The target was ribosomal protein L31e from Blastocystis.

Target sequence: MENQRKELTPITREYTIRLSKFSHKVCYKRRAPRCMAMIRKFAQTAMCTEDVRIDPTVNKYVWSKGIHAVPARIRVRMQRLAEDVEGESKHFYTVVEVLNVPHFHGLKTIVSNQ

Starting binder sequence: GKSKKEIKREIRIKAFRYLLFLAMLNEEVFEEKKKDVIVVMRKKGFSEKEIKEFLEEVEEAKEKVEREEEEENQ

The two are predicted to dock like this:
């Protein structure tokens, strides 16, 4: 576990995130912003980066059912990338994009290396 | 400063919230991070009995959330 902190590498993973439990019992206006916050926190946890950059399509998807509902699930591609920081070692960040899938049944985490 | 007992209580609460959060979102990530949490708890002085009881609480909470989701979707 500690070795992974020193050995971050670029990687791409696809996850299915279940959103329905975070929207349950939350008033309609707060559901989508809460889901966006949880997607960010999930990405930070899963990809081990504090810097998460969420593509605007994710927000569009979360709001796609209007103010009364959020989608039950979302399929995302999370891509961890390195960028050079002046005077420092590499800075890793994660980009989150929505994947359009016809259904979620049977989808597993997919890992892609460069 | 905080006592060692209070620090362990705080660790237990944070670990529970963390694991339940992951379980609600994605089972594969939950299982991966559960292993890491167990290692941290051992390092912080939790006995194997304390860890077992903690994991049982997490599993019970996870099952309750899953039943509530199924009922709501019916």
């Amino acid at each position: 576990m500690e070795n992974q902190r020193k050995e971050l590498t670029p990687i791409t993973r696809e996850y299915t995130i279940r959103l329905s439990k975070f929207s349950h019992k939350v008033c309609y206006k707060r559901r989508a912003p809460r889901c966006m916050a949880m997607i960010r926190k999930f990405a930070q946890t899963a990809m081990c980066t504090e810097d998460v950059r969420i593509d605007p399509t994710v927000n569009k998807y979360v709001w796609s059912k209007g103010i009364h509902a959020v989608p039950a699930r979302i399929r995302v591609r999370m891509q961890r990338l390195a960028e050079d920081v002046e005077g420092e070692s590499k800075h890793f960040y994660t980009v989150v994009e929505v994947l359009n899938v016809p259904h979620f049944h049977g989808l597993k985490t997919i890992v892609s290396n460069q | 400063g905080k006592s060692k007992k209070e620090i362990k209580r705080e660790i237990r609460i944070k670990a529970f919230r963390y694991l339940l959060f992951l379980a609600m979102l994605n089972e594969e990530v939950f299982e991966e991070k559960k292993k890491d949490v167990i290692v941290v708890m051992r390092k912080k002085g939790f006995s194997e009995k304390e860890i077992k009881e903690f994991l049982e609480e997490v599993e019970e909470a996870k099952e309750k959330v899953e039943r509530e989701e199924e009922e709501e979707n019916q």

All structures and outcomes described here were predicted by computation, and none was tested in the laboratory.

## Step 1: K43R

The starting minibinder served as the first reference. K43R replaced a lysine in its second helix that had no stable contact with the target. The variant was predicted to be just as able to bind, and the reference was unchanged. The arginine touched and hydrogen-bonded to target N3, but a contact so near the end of a chain, where residues are often mobile, was probably worth little.

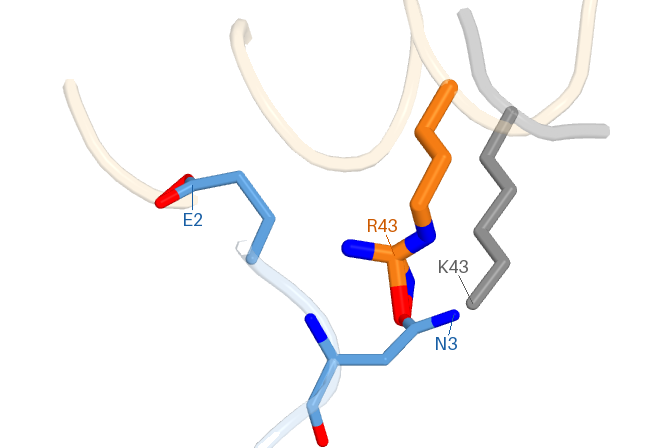
K43R near target E2 and N3, with the old side chain in gray, the new one in orange and target residues in blue. Here and below, any dashes link polar atoms that lie close in one sampled model; the discussion ignores those that don't recur across predictions.

## Step 2: L25W/E68R

L25W/E68R altered the first and third helices. Binder L25 had rested against target I17, F22 and F42 and shared a backbone hydrogen bond with target R18, while binder E68 had no lasting contact. Next to the reference, the variant was predicted to bind far worse, and it was discarded. No reliable complex emerged. The bulky tryptophan may have overfilled the hydrophobic site, although its effect could not be separated from that of E68R.

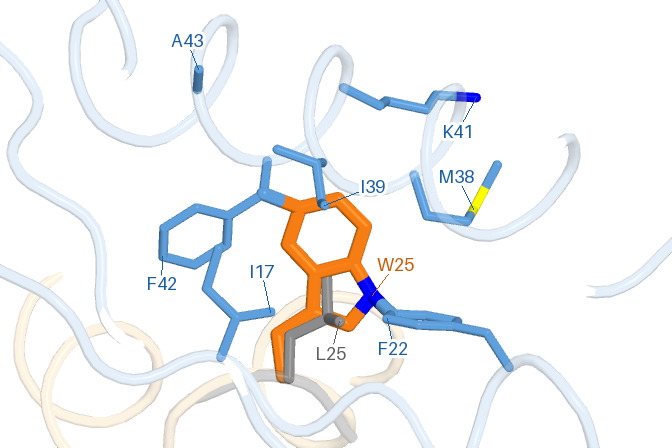
L25W among target I17, F22, M38 and F42.

## Step 3: F21M

F21M replaced a first-helix ring that lay against target F22, M38, K41 and F42. As a result, predicted affinity decreased, and the phenylalanine was retained. The variant could not be placed on the target with confidence. Methionine is also hydrophobic, so the loss suggested that this patch preferred a broad, rigid ring to a flexible chain.

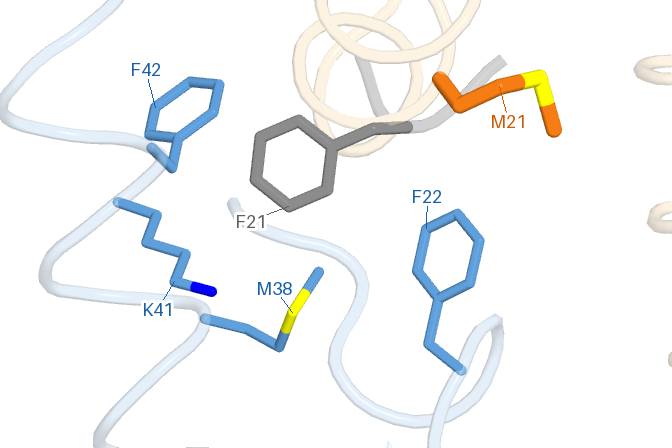
F21M beside target F22, M38, K41 and F42.

## Step 4: E69Q

In the binder's third helix, E69 formed a salt bridge with target R18, hydrogen-bonded to target S20 and touched target K21. The E69Q variant was expected to bind about as well, leaving the reference in place. Glutamine kept only the contact with target K21. The lost polar interactions apparently contributed little, perhaps because water competed for the same groups.

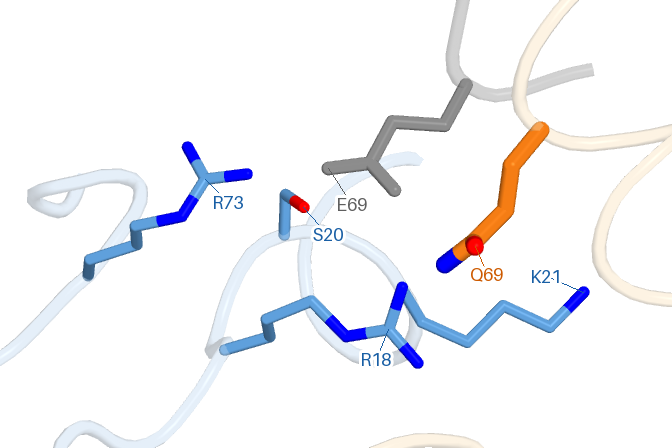
E69Q with target R18, S20 and K21.

## Step 5: N26M

N26M changed the loop between the binder's first two helices, where asparagine hydrogen-bonded to the backbone of target T16 and leaned on target F42. The substitution was predicted to leave the binder far less able to bind and was rejected. No dependable binding geometry was found. Methionine is longer and lacks the amide group, so it probably could not anchor the loop to the target strand.

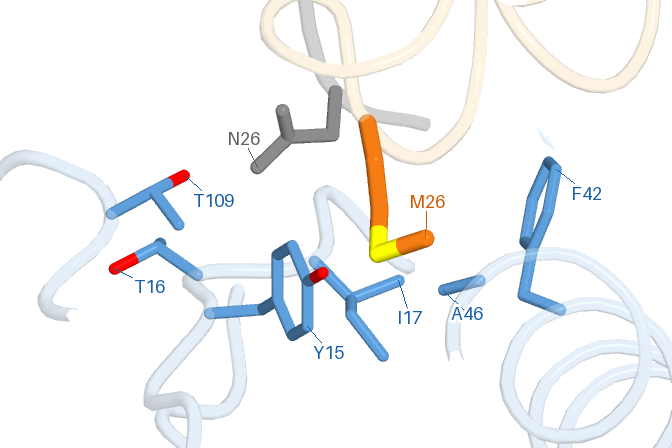
N26M near target Y15, T16, I17 and F42.

## Step 6: D36L/E69Q

D36L/E69Q removed two negative charges. Binder D36, in the second helix, had touched target M1, and binder E69 had engaged target R18, S20 and K21. Compared with the reference, the variant bound far worse in the predictions and was dropped. Its position on the target was uncertain. Because E69Q alone had been tolerated, suspicion fell on D36L or on the combination, though the contact with target M1 hardly explained so large a loss.

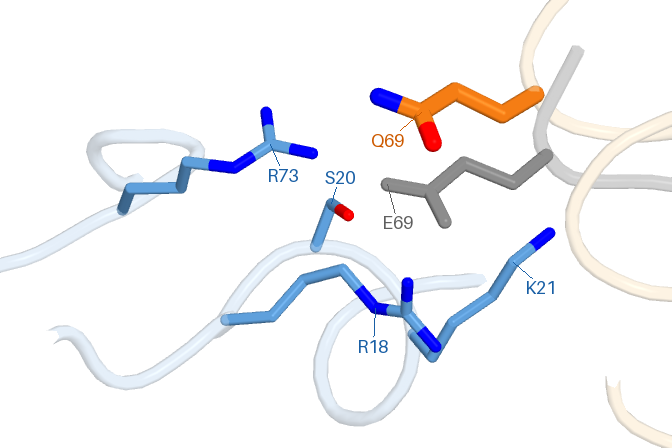
E69Q near target R18, S20 and K21, with the variant laid onto the earlier design's pose.

## Step 7: L22T/L25I

L22T/L25I replaced two leucines in the first helix. Binder L22 had contacted target F42 and T45, and binder L25 had contacted target I17, F22 and F42, with a backbone bond to target R18. With these substitutions, computed affinity decreased sharply, and neither was kept. The complex was too uncertain to interpret. Both new residues branch close to the backbone, which can strain a helix, and threonine also offers less hydrophobic surface. Either substitution could have been responsible.

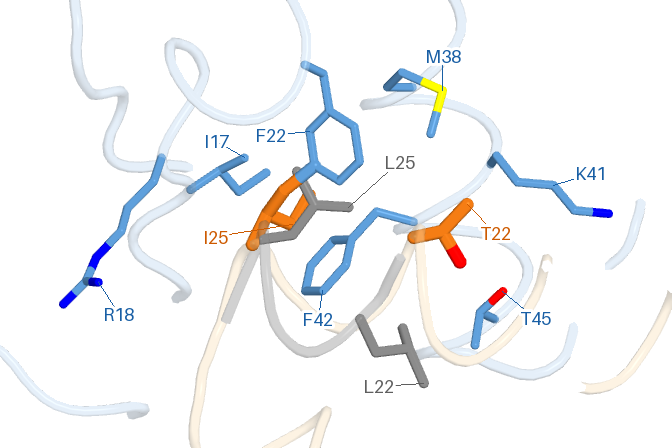
L22T and L25I facing target I17, F22, F42 and T45.

## Step 8: E28Q

In the binder's second helix, E28 lay against target K108 and T109 and hydrogen-bonded to both the backbone and the side chain of the latter. The E28Q variant was predicted to bind worse, so glutamate stayed. New contacts could not be assigned reliably. Since glutamine is nearly the same size, the carboxylate probably mattered, either as a hydrogen-bond acceptor or through attraction to the nearby target lysine.

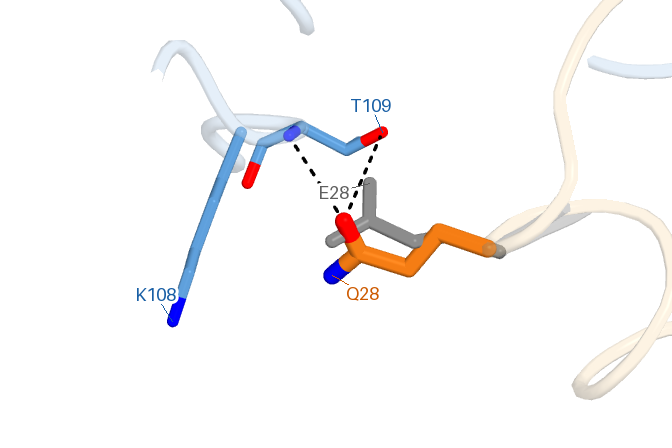
E28Q beside target K108 and T109.

## Step 9: L25A

L25A shortened the first-helix side chain that met target I17, F22 and F42. The variant was predicted to be better able to bind, and it became the reference. Alanine gave up target I17 but still touched both phenylalanines and kept the backbone hydrogen bond with target R18. A small side chain may have let the two backbones meet more comfortably, an idea consistent with the earlier losses in variants carrying tryptophan or isoleucine here.

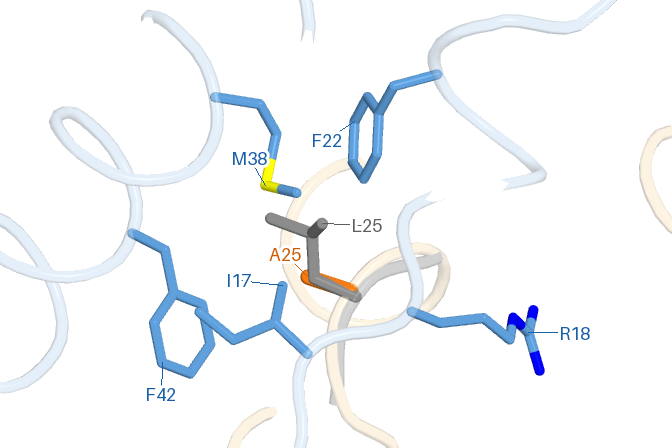
L25A with target I17, R18, F22 and F42.

## Step 10: M24W/E53D

M24W/E53D was made in the L25A background. Binder M24, in the first helix, had touched target K21 and F22 and bonded through its backbone to target R18, whereas E53 in the binder's third helix had no persistent contact. Next to the reference, the variant was predicted to bind far better, and both substitutions were carried forward.

Tryptophan kept the contacts with target R18 and K21 but not F22, and the aspartate stayed off the interface. The binder also shifted. Its L19 reached target T45, which its Y18 released, and its L22 took over target F22 and K41 from its F21. The larger ring may have encouraged a better seating of the helix, but neither substitution was tested alone.

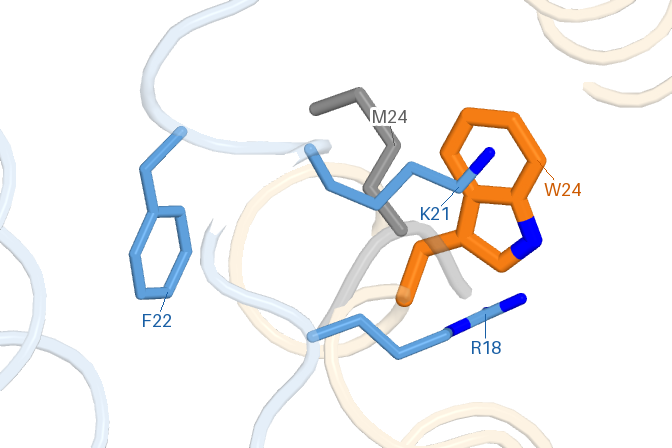
M24W beside target R18, K21 and F22.

## Step 11: Y18Q/N26Y

Binder Y18, in the first helix, now only grazed target M38 and K41, while loop residue N26 still bonded to the backbone of target T16 and touched target F42. As a result of Y18Q/N26Y, modelled affinity fell steeply, and the reference stood. No trustworthy arrangement of the chains was obtained. As with N26M, loss of the loop's hydrogen bond was a plausible cause, although Y18Q may have contributed.

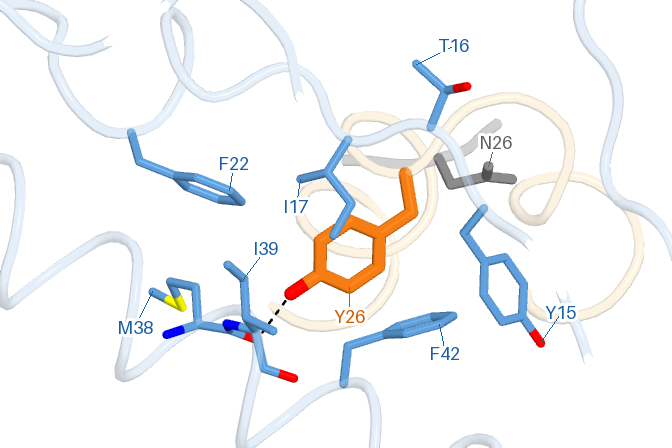
N26Y among target Y15, T16, I17 and F42.

## Step 12: E69F

In the shifted reference, third-helix E69 formed a salt bridge with target K21. The E69F variant was predicted to bind far worse and was set aside. The ring lay against target S20. Binder L22 traded target F22 and F42 for M38, and the backbone bond of binder W24 moved from target R18 to K21. Glutamine had been tolerated here in the starting design, so disturbance by a bulky nonpolar group seemed a likelier explanation than loss of charge alone.

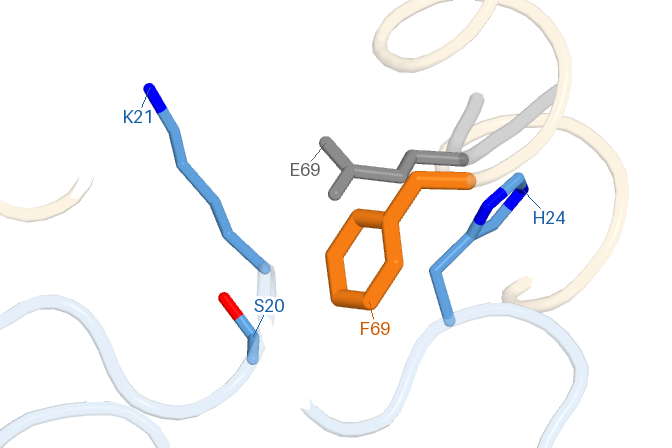
E69F near target S20, K21 and H24.

## Step 13: E69P/E72L

E69P/E72L replaced two third-helix glutamates, the first paired with target K21 and the second just brushing target H24 and K25. The variant was expected to be much less able to bind and was not adopted. Proline made no stable contact, and leucine scarcely reached target Y28. Binder Y18 gained target M38, but binder L22 lost target F22 and F42, and binder E27 lost its salt bridge with target R18. Proline may have distorted the helix and unsettled the wider interface, though the share due to E72L was unknown.

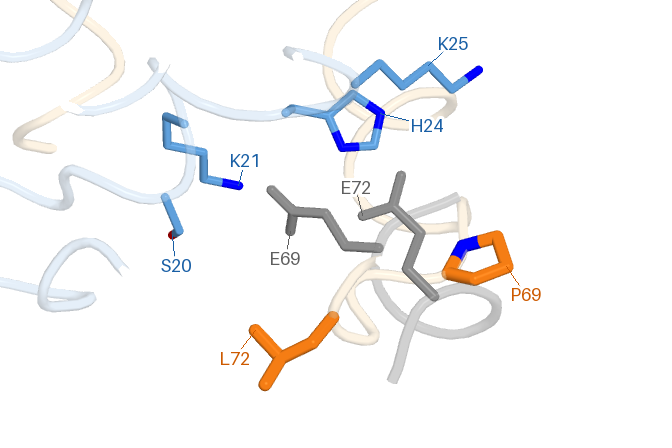
E69P and E72L with target S20, K21, H24 and K25.

## Step 14: A23Y/N26E

A23Y/N26E changed a first-helix alanine in marginal contact with target F42, along with the loop asparagine that engaged target T16 and F42. Relative to the reference, the variant was computed to bind far worse, and it was rejected. Its binding mode remained unresolved. Unlike asparagine, a charged glutamate side chain cannot donate a hydrogen bond, which may have freed the loop. Crowding by the tyrosine was also possible.

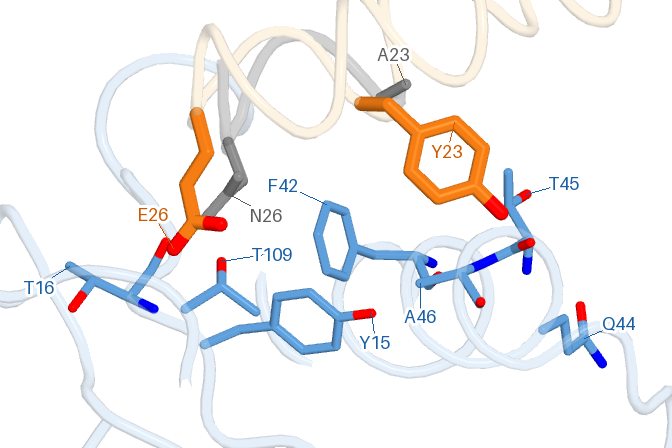
A23Y and N26E near target T16, F42 and T45, with the variant laid onto the earlier design's pose.

## Step 15: E28L/K33R

E28L/K33R altered the second helix, where E28 hydrogen-bonded to target T109 and K33 touched target T45 and bonded to its backbone. As a result, predicted affinity decreased greatly, and both original residues stayed. The variant found no well-defined place on the target. Leucine could not reproduce the glutamate's hydrogen bonds, a likely cause given the result for E28Q, but K33R was not examined separately.

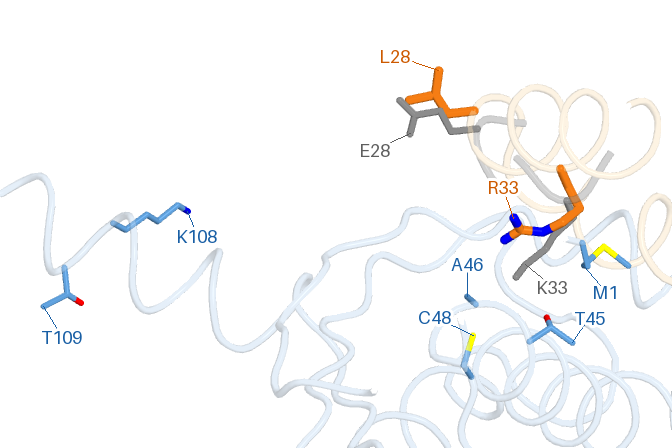
E28L and K33R with target T45, K108 and T109.

## Step 16: K5A/L22I

In the binder's first helix, K5 had no regular partner on the target, while L22 rested on target F22, K41 and F42. The K5A/L22I variant was predicted to bind better and became the reference. The alanine remained out of contact, and the isoleucine met target M38, K41 and F42. Binder Y18 also gained target K41, and binder F21 gained target F22 and M38.

Isoleucine's shape may have improved the fit along the helix, although K5A could not be excluded as a contributor. The result also suggested that branching at position 22 did not by itself explain the loss with L22T/L25I.

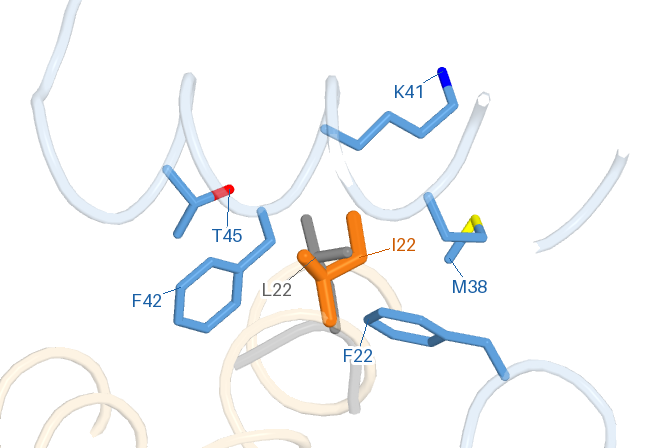
L22I facing target F22, M38, K41 and F42.

## Step 17: I38V

I38V trimmed a second-helix residue that made no sustained contact with the target. The variant was predicted to be just as able to bind, so the reference was retained. Valine likewise stayed off the interface, and the binder's fold presumably accommodated the small change.

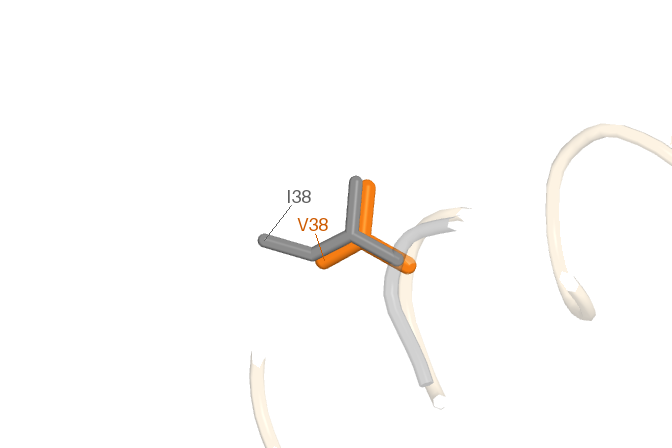
I38V, with no target residue close enough to be drawn.

## What the predictions favored

The best design was the reference established in step 16. It carried K5A/L22I/M24W/L25A/E53D, formed a confidently modelled complex and was predicted to bind far better than the starting binder.

Final binder sequence: GKSKAEIKREIRIKAFRYLLFIAWANEEVFEEKKKDVIVVMRKKGFSEKEIKDFLEEVEEAKEKVEREEEEENQ

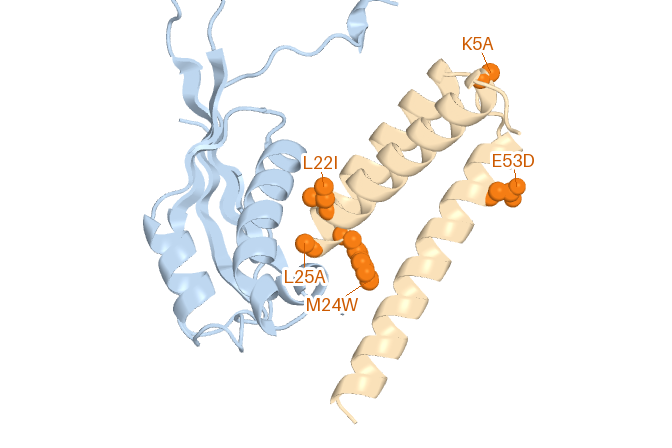
The whole final complex, with the target in pale blue, the binder in pale orange and side chains that differ from the start as orange spheres.

The predictions favored a closely fitted hydrophobic helix over target F22, M38, K41 and F42. On the binder, this meant phenylalanine at position 21, an aliphatic residue such as isoleucine at 22, and a small alanine at 25, whose backbone bonded to target R18. Tryptophan at binder position 24, against target K21, accompanied the largest gain, although it, like the isoleucine, arrived with a second substitution.

Around this core, the preferred binder kept N26 for the backbone of target T16 and E28 for target T109. In the final complex, binder E27 also paired with target R18, binder V29 covered target Y15, F42 and A46, and binder K33 bonded to target T45, though their individual contributions were not isolated. Binder position 69, beside target K21, appeared best left polar.

The predictions argued against replacing binder N26, neutralizing E28, removing the ring at 21 or placing phenylalanine at 69. On the weaker evidence of paired substitutions, they also disfavored tryptophan or isoleucine at binder position 25, threonine at 22, leucine at 36 and proline at 69.